# An antibody Fv against an MGS-like domain protein

The target was an MGS-like domain-containing protein from Bacteria candidate phyla; the sequence shown may be a single domain of it.

Target sequence: MDKIKAKKRVLISVFDKMKILDLAKTLADLNWEIIATAGTAEILKKAGIKTIPIEKITGNPEAFDGRMKTISFQIESAILYDRQSPKHQKEAKKLGIRPIDMVICNLYPFEEITKEKNCSLDKAVDFIDIGGPTMLRAAAKNYKYVTVLLDPKDYQKLNKFLKSGKEIPQKIRLALAQRVFQKTGRYDKKISGYLKNVSRRFKI

Starting Fv: VH: EVQLLESGGGLVQPGGSLRLSCAASGFTFSDYIMTWVRQAPGKGLEWVSSIIESGIFTYYADSVKGRFTISRDNSKNTLYLQMNSLRAEDTAVYYCAKDSSKIPGFYYIDLWGRGTLVTVSS VL: DIQMTQSPSSLSASVGDRVTITCRASQSIGYYLNWYQQKPGKAPKLLIYAAFILQSGVPSRFSGSGSGTDFTLTISSLQPEDFATYYCQQMNNIPFTFGQGTKLEIK

Modelled complex:
Amino acid sequence: MDKIKAKKRVLISVFDKMKILDLAKTLADLNWEIIATAGTAEILKKAGIKTIPIEKITGNPEAFDGRMKTISFQIESAILYDRQSPKHQKEAKKLGIRPIDMVICNLYPFEEITKEKNCSLDKAVDFIDIGGPTMLRAAAKNYKYVTVLLDPKDYQKLNKFLKSGKEIPQKIRLALAQRVFQKTGRYDKKISGYLKNVSRRFKI
Amino acid sequence: EVQLLESGGGLVQPGGSLRLSCAASGFTFSDYIMTWVRQAPGKGLEWVSSIIESGIFTYYADSVKGRFTISRDNSKNTLYLQMNSLRAEDTAVYYCAKDSSKIPGFYYIDLWGRGTLVTVSS
Amino acid sequence: DIQMTQSPSSLSASVGDRVTITCRASQSIGYYLNWYQQKPGKAPKLLIYAAFILQSGVPSRFSGSGSGTDFTLTISSLQPEDFATYYCQQMNNIPFTFGQGTKLEIK
């Protein structure tokens, strides 16, 4: 009698904002709570989709021109804790941590941007993201309980699955987690390769 | 061969209705966000409305909300703008526009129609 | 809504001049800014997207710079075909507002 199911929660932080709209609508129609960063929240609000600002979860404003948004004890704890561990459940309750069941985040288009002729070193650094890869990797580590989406190409498939009303199988969550580590690995490799050539390219 | 061709403009009295059409050719219409942009005589560009690829989400400038309806028929490669309760300030050239994104997340209009003139006058 | 303010509203220049047009956003829009050129009686044409990336087929004398709130379109050596009206547009959030335009005239 005391088990009214809490709403499932999704954290959405995307830079390709127009691609998320269909999936975000499906999640809202299924009564998910949507936590969003400011830029994502603005587009969702204009589409009539209710969101919770990420600041309400972290207890801190976004800062430093968006360099600090999602790196927080509250966010990573909500992603990382073991849902089946009674110890972790007790710790989460004591700390006021509710689960995040899905993470949707893009990696910045570093490779594409740095190929452009007019891409200065300062611009390239602006496309080095830390918070996005951190929460993507946290969600992927906890694939047993957390669904993680990095690639907009997967949105339509997941959207159809969610509309079917079935639980997302662990096999699917594992496949999505593998793609996260593949893509974040490639992302870091491209950044590393770029920085290796910085002194030669920019006479430093 | 890649083009957008607007039609349906003309003279209409205040309070009247008009439906604009835009025929797309030479590209996969269903892959792109489509947009209407208008320009009153001697004035700047004004974004009017956009519709996503699936047609599920539509967006409007405040000046036209509740009066205009954007729609698309992907089987006919056609974009529409239904304009109701027209006012003198709606007098403009209406451009059909295709939004593209070569680098993920960065959208821009890379194809414009020739425009169709709508004149709202008594 | 995000307001886009261009400066100057009009300017006169001679062939060969270096021309700078600015665009200011009422709030930060990151790199989500496009520049368009419009000649009389014609539809606009894309010049620059993502604040600094030149569209294919656009002459290299055009360049864009800036991020956040302050953006600049530069024409390094003005040509006769560059006399037109120029518009910036933000793509950070709906509505996708244009600046009011800058008319560039021959001196």

The site was mostly helical and had three stretches: F15 to K25, G39 to I49, and P109 to F127. Antibody residues are marked HC (heavy chain) or LC (light chain) and numbered sequentially along each chain; unmarked residues belong to the target. All structures and binding effects were computed with a model, and none was measured. Each mutant was built on and compared with the template, meaning the best design up to that point.

## CDR-L2 and the heavy-chain loops

In the LC F52I variant, predicted recognition of the target was far poorer than in the template. The phenylalanine, in CDR-L2, had rested against I113, N118, C119 and K123. With isoleucine, the model could not place the antibody reliably. Both residues are hydrophobic, so the reach and flat face of the ring were probably what mattered.

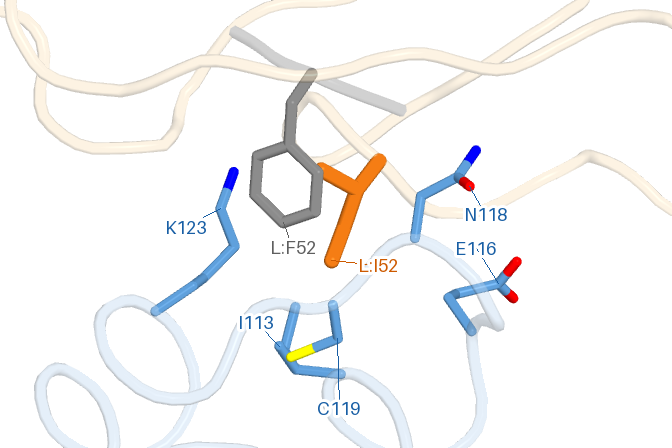
LC F52I beside target I113, N118, C119 and K123, with the old side chain in gray, the new one in orange and target residues in blue. Throughout, dashed lines are the polar contacts of just the one model drawn; some don't hold up in repeat predictions, and the text doesn't count them.

Following HC I52W + G105D, the antibody was predicted to bind much more weakly. HC I52 in CDR-H2 had only grazed M18, L21 and D22, as HC G105 in CDR-H3 had grazed F15 and D16. The mutant had no dependable pose. Tryptophan may have been too bulky, or the new aspartate repelled by D16, but the two effects could not be separated.

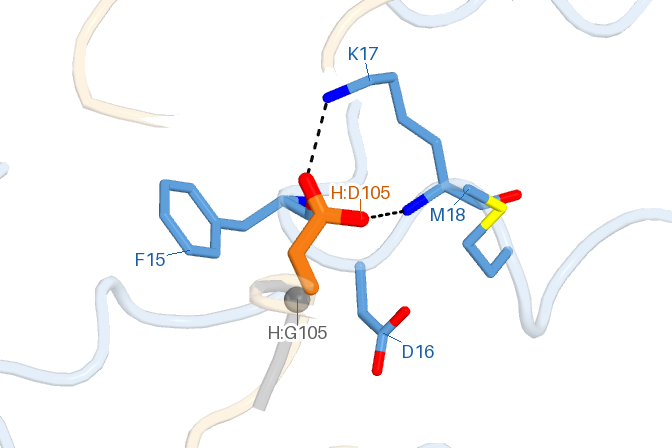
HC G105D beside target F15, D16, K17 and M18.

In the HC I33T variant, the modelled hold on the target was weaker. The CDR-H1 isoleucine had packed against M18, whereas threonine made no lasting contact. A smaller, more polar side chain presumably covered the methionine less well.

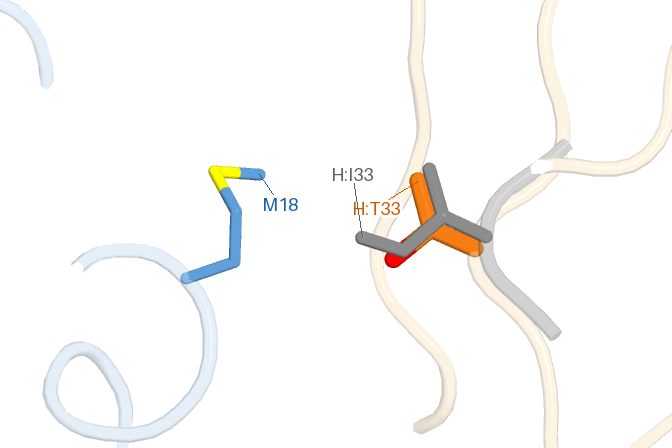
HC I33T beside target M18.

When HC Y107W was introduced into the template, predicted binding was weakened. This CDR-H3 tyrosine had both hydrogen-bonded to D16 and packed against M18. Tryptophan kept a bond to D16 but gave up the packing, and the bond from HC S54 to D22 also disappeared. The larger ring apparently could not serve both of its neighbours.

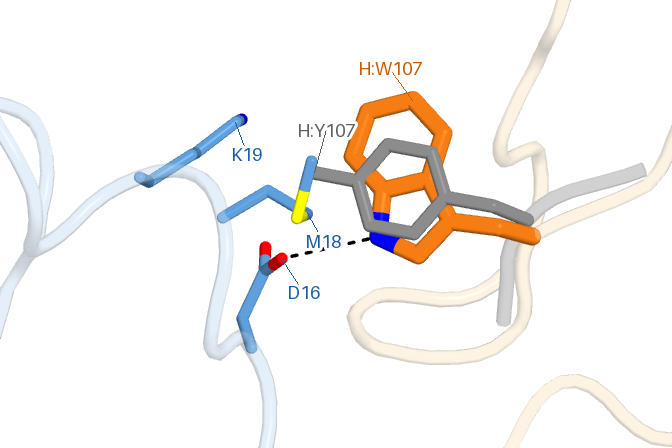
HC Y107W beside target D16, M18 and K19.

## Light-chain residues facing F15 and M18

With LC Y32L, the target was predicted to be held more tightly, and this mutant became the template. The CDR-L1 tyrosine had hydrogen-bonded to the backbone of F15, while leucine had no persistent target contact. The notable changes were in CDR-H3, where HC F106 gained packing against F15 and I113 as HC P104 left F15. Removing the tyrosine may have let that loop settle into a better fit, outweighing the lost bond.

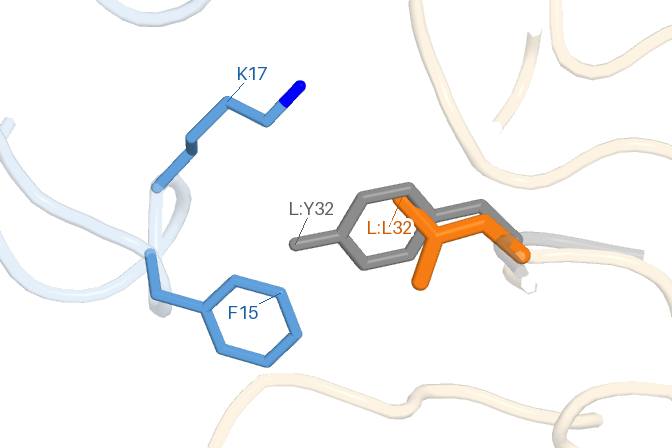
LC Y32L beside target F15 and K17.

The model estimated that LC F96W left binding about the same. The CDR-L3 phenylalanine had only brushed M18, and the larger tryptophan packed against it. The added contact brought no clear benefit, and the template was kept.

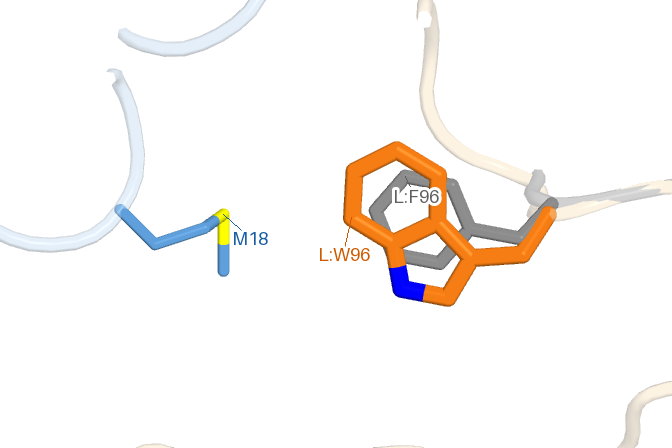
LC F96W beside target M18.

## The tip of CDR-H3

In the HC I103D variant, predicted recognition was far poorer than in the template. Isoleucine had packed against P109, E112 and I113. In a changed pose, aspartate instead formed a salt bridge with K153, outside the original site. CDR-H2 gained packing on L21 and K25, and the HC S101 backbone bonded to K19, but HC F106 lost F15, HC Y107 lost its bond to D16, and LC F52 lost its packing on N118. A carboxylate was probably ill suited to a largely nonpolar patch bordered by a glutamate.

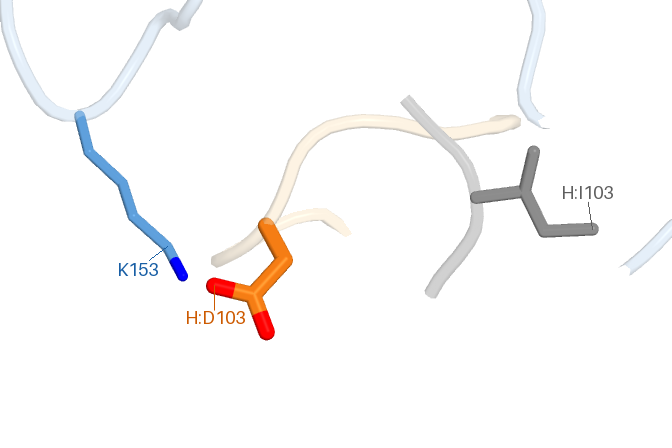
HC I103D with target K153, the old binder laid onto the new pose.

Following HC I103R, the antibody was expected to bind much more weakly, and no reliable pose emerged. Arginine might in principle have paired with E112 or E116, but it replaced the compact hydrocarbon that had covered P109 and I113. Since both charges fared badly, the position appeared to need nonpolar packing.

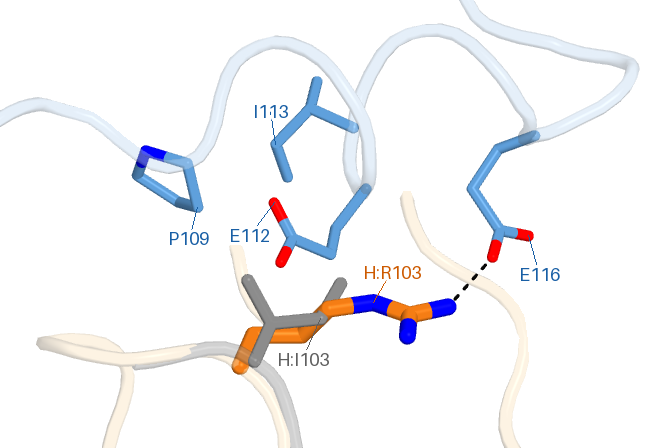
HC I103R beside target P109, E112, I113 and E116.

## The surface from F15 to D22

In the HC I52P variant, the computed hold on the target was stronger, and the substitution was carried forward. Isoleucine had lightly touched M18, L21 and D22; proline lightly touched just M18 and L21. These contacts did not explain the gain. Proline restricts the backbone and may have steadied CDR-H2 in a useful shape.

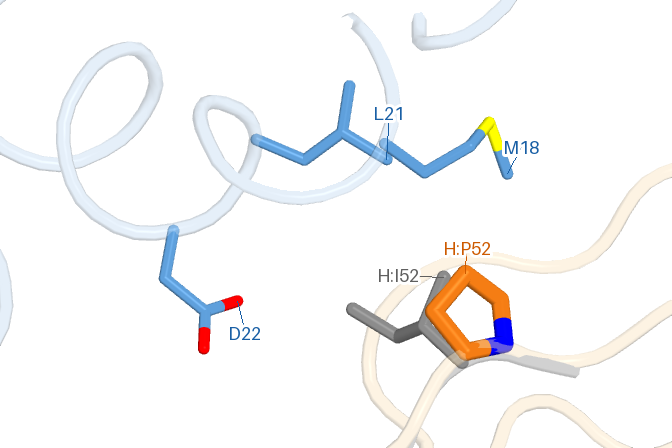
HC I52P beside target M18, L21 and D22.

When LC L32F + F96W was introduced, predicted binding was improved, and both substitutions entered the template. Phenylalanine packed against F15, where leucine had made no lasting contact, and tryptophan again packed against M18. HC F106 lost a contact with P109. Position 32 had thus regained a ring, without the original hydroxyl. LC F96W had been neutral on an earlier template, which hinted at a role for LC F32, but LC L32F was never tested alone and the gain belonged to the pair.

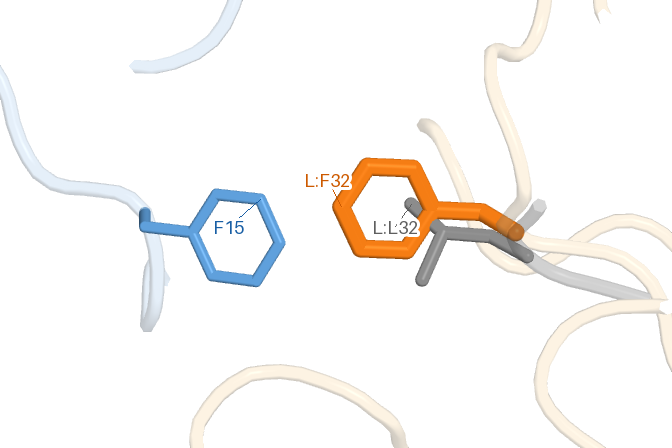
LC L32F beside target F15.

## Polar and charged groups across the site

With LC N93D, the target was predicted to be held about equally tightly, so the template stayed as it was. Asparagine and aspartate, which are similar in shape, both packed against E42 from CDR-L3. A negative charge beside a glutamate might have been costly; perhaps solvent exposure or the nearby K17 softened the repulsion.

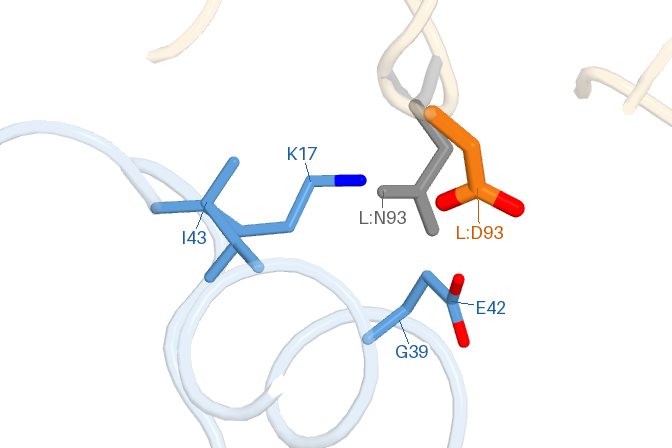
LC N93D beside target K17, G39, E42 and I43.

The model estimated that HC I33E greatly diminished binding. Where isoleucine had packed against M18, glutamate scarcely reached it, and a new hydrogen bond from LC N92 to K17 did not compensate. Together with the threonine mutant, this suggested that M18 needed a hydrophobic partner here and that a charge was especially costly.

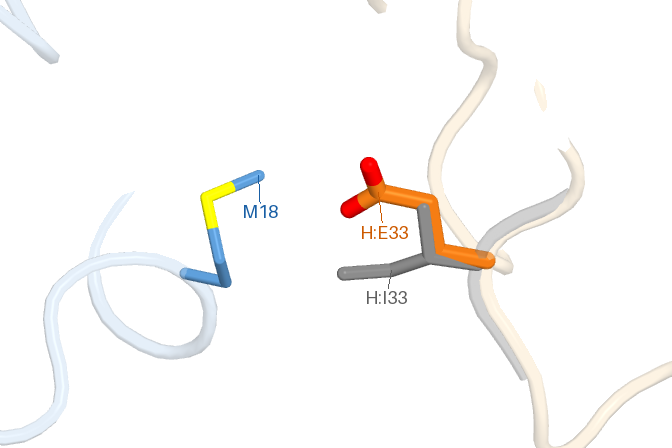
HC I33E beside target M18.

In the HC Y107F variant, modelled recognition was poorer than in the template. Phenylalanine, lacking the hydroxyl, kept the packing on M18 but lost both the hydrogen bond and the packing with D16. The HC E53 salt bridge to K19 and the HC S54 bond to D22 went too. Tryptophan had kept only D16 and phenylalanine only M18, so tyrosine's advantage seemed to lie in engaging both.

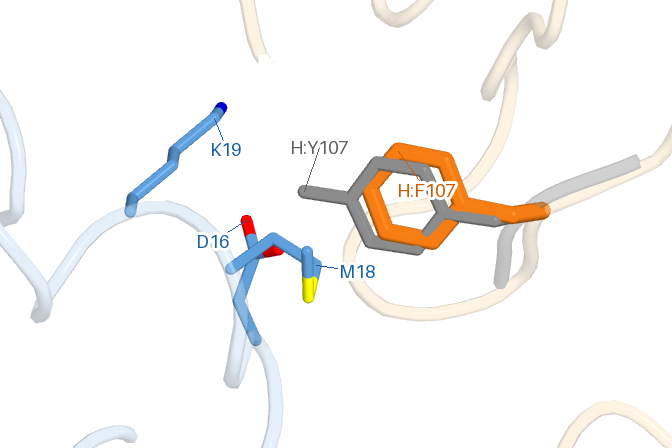
HC Y107F beside target D16, M18 and K19.

## Aromatic contacts and nearby loops

Following LC F52K + N92P, the antibody was predicted to bind far more weakly, and the model could not settle on a pose. LC F52 had packed against I113, N118, C119 and K123, with a backbone hydrogen bond to N118, while the LC N92 backbone had bonded to K17. Lysine removed the ring and put a positive charge near K123, and proline could have distorted CDR-L3. Either might have been responsible.

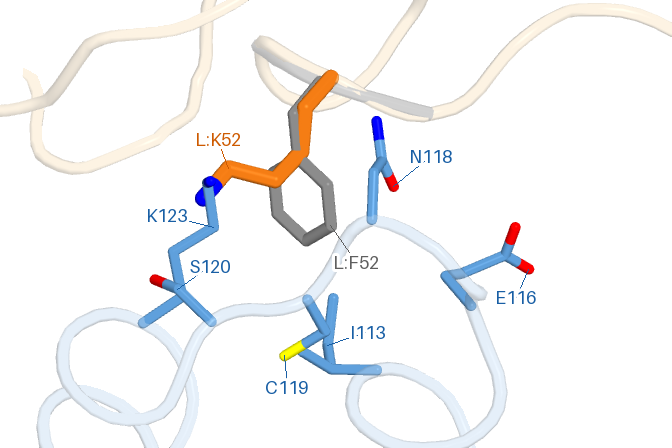
LC F52K beside target I113, N118, C119 and K123, the variant laid onto the earlier design's pose.

In the HC F57L variant, the predicted hold on the target was essentially unchanged, and the substitution was not kept. The CDR-H2 phenylalanine had spanned L21, D22, K25, A47 and I49. Leucine retained L21, K25 and A47, which suggested that hydrophobic cover of the middle of this patch was enough.

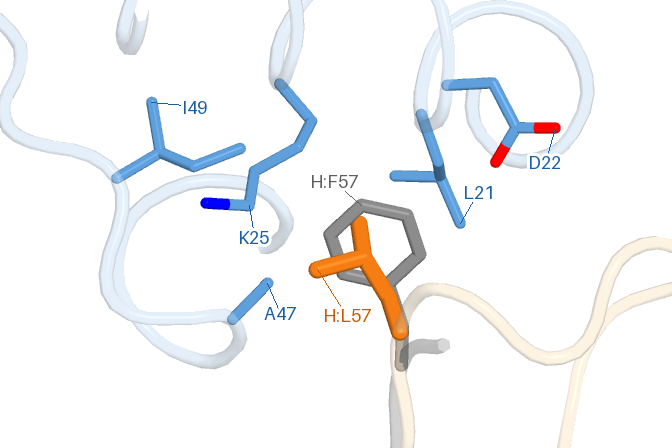
HC F57L beside target L21, D22, K25, A47 and I49.

When HC F106H was introduced, computed binding was greatly weakened. Phenylalanine had packed among F15, I113 and F127, whereas histidine made no stable contact. LC F32 also lost F15, and HC Y59 moved from K46 and A47 to M18. The smaller, polar ring probably suited this hydrophobic cluster poorly, with effects that spread across the interface.

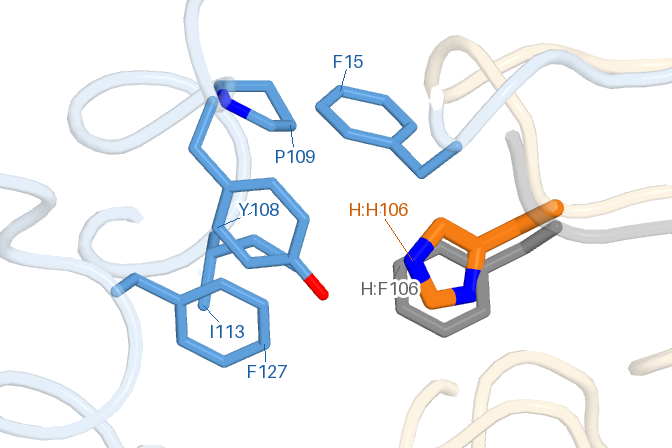
HC F106H beside target F15, I113 and F127.

With HC T58I + LC F52Y, the target was predicted to be held more weakly. HC position 58, in CDR-H2, had no steady target contact with either side chain. The LC tyrosine still packed against N118, C119 and K123, but it traded packing on I113 for a hydrogen bond to that residue's backbone, and the backbone bond to N118 was lost. New contacts from HC I56 to D22 and LC N92 to K17 did not offset the change. The hydroxyl may have shifted the ring, although an indirect effect of HC T58I could not be excluded.

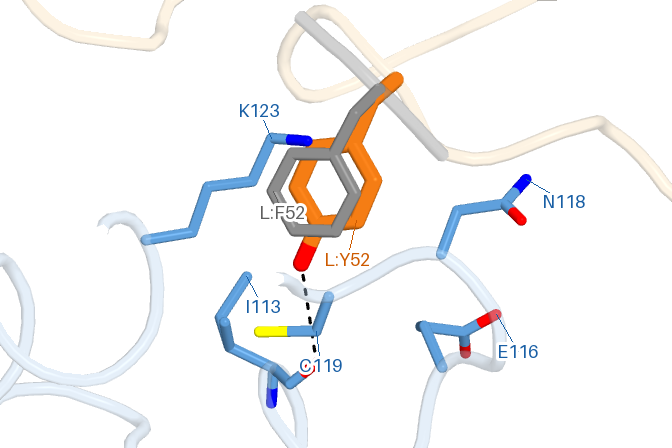
LC F52Y beside target I113, N118, C119 and K123.

## The resulting interface

The best design differed from the start by HC I52P + LC Y32F + LC F96W. It was predicted to bind far better than the starting Fv, with a confidently modelled interface.

Final Fv: VH: EVQLLESGGGLVQPGGSLRLSCAASGFTFSDYIMTWVRQAPGKGLEWVSSIPESGIFTYYADSVKGRFTISRDNSKNTLYLQMNSLRAEDTAVYYCAKDSSKIPGFYYIDLWGRGTLVTVSS VL: DIQMTQSPSSLSASVGDRVTITCRASQSIGYFLNWYQQKPGKAPKLLIYAAFILQSGVPSRFSGSGSGTDFTLTISSLQPEDFATYYCQQMNNIPWTFGQGTKLEIK

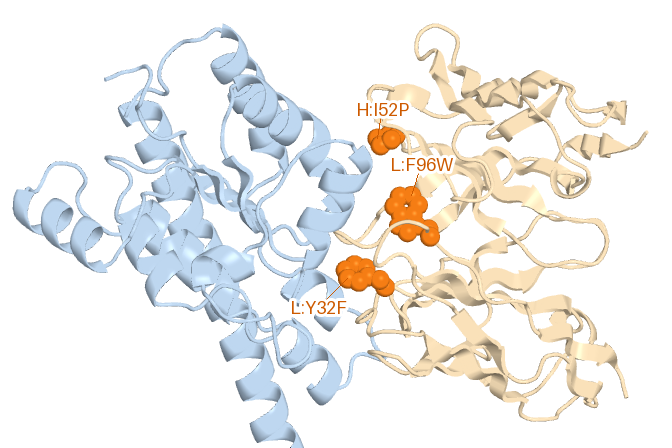
The whole final complex, with the target in pale blue, the binder in pale orange and the side chains that differ from the start as orange spheres.

The predictions favored hydrophobic cover of the target's nonpolar patches: phenylalanine at HC 106 among F15, I113 and F127, isoleucine at HC 103 against P109 and I113, isoleucine at HC 33 against M18, and phenylalanine at LC 52 across I113, N118, C119 and K123. HC 107 did best as tyrosine, bonding to D16 while packing against M18. Proline was preferred at HC 52, and LC F32 and LC W96 were favored as a pair, facing F15 and M18.

There was latitude at HC 57, which accepted leucine, and at LC 93, which accepted aspartate. The polar links from HC E53 to K19, HC S54 to D22 and LC Y31 to D126 were present in the final model but were never tested directly.

The predictions argued against polar or charged side chains at HC 33, 103 and 106, and against replacing HC Y107 or LC F52. New hydrogen bonds and salt bridges did not make up for lost hydrophobic packing in any mutant that was predicted to bind more weakly, so the modelled preference was to preserve that packing first.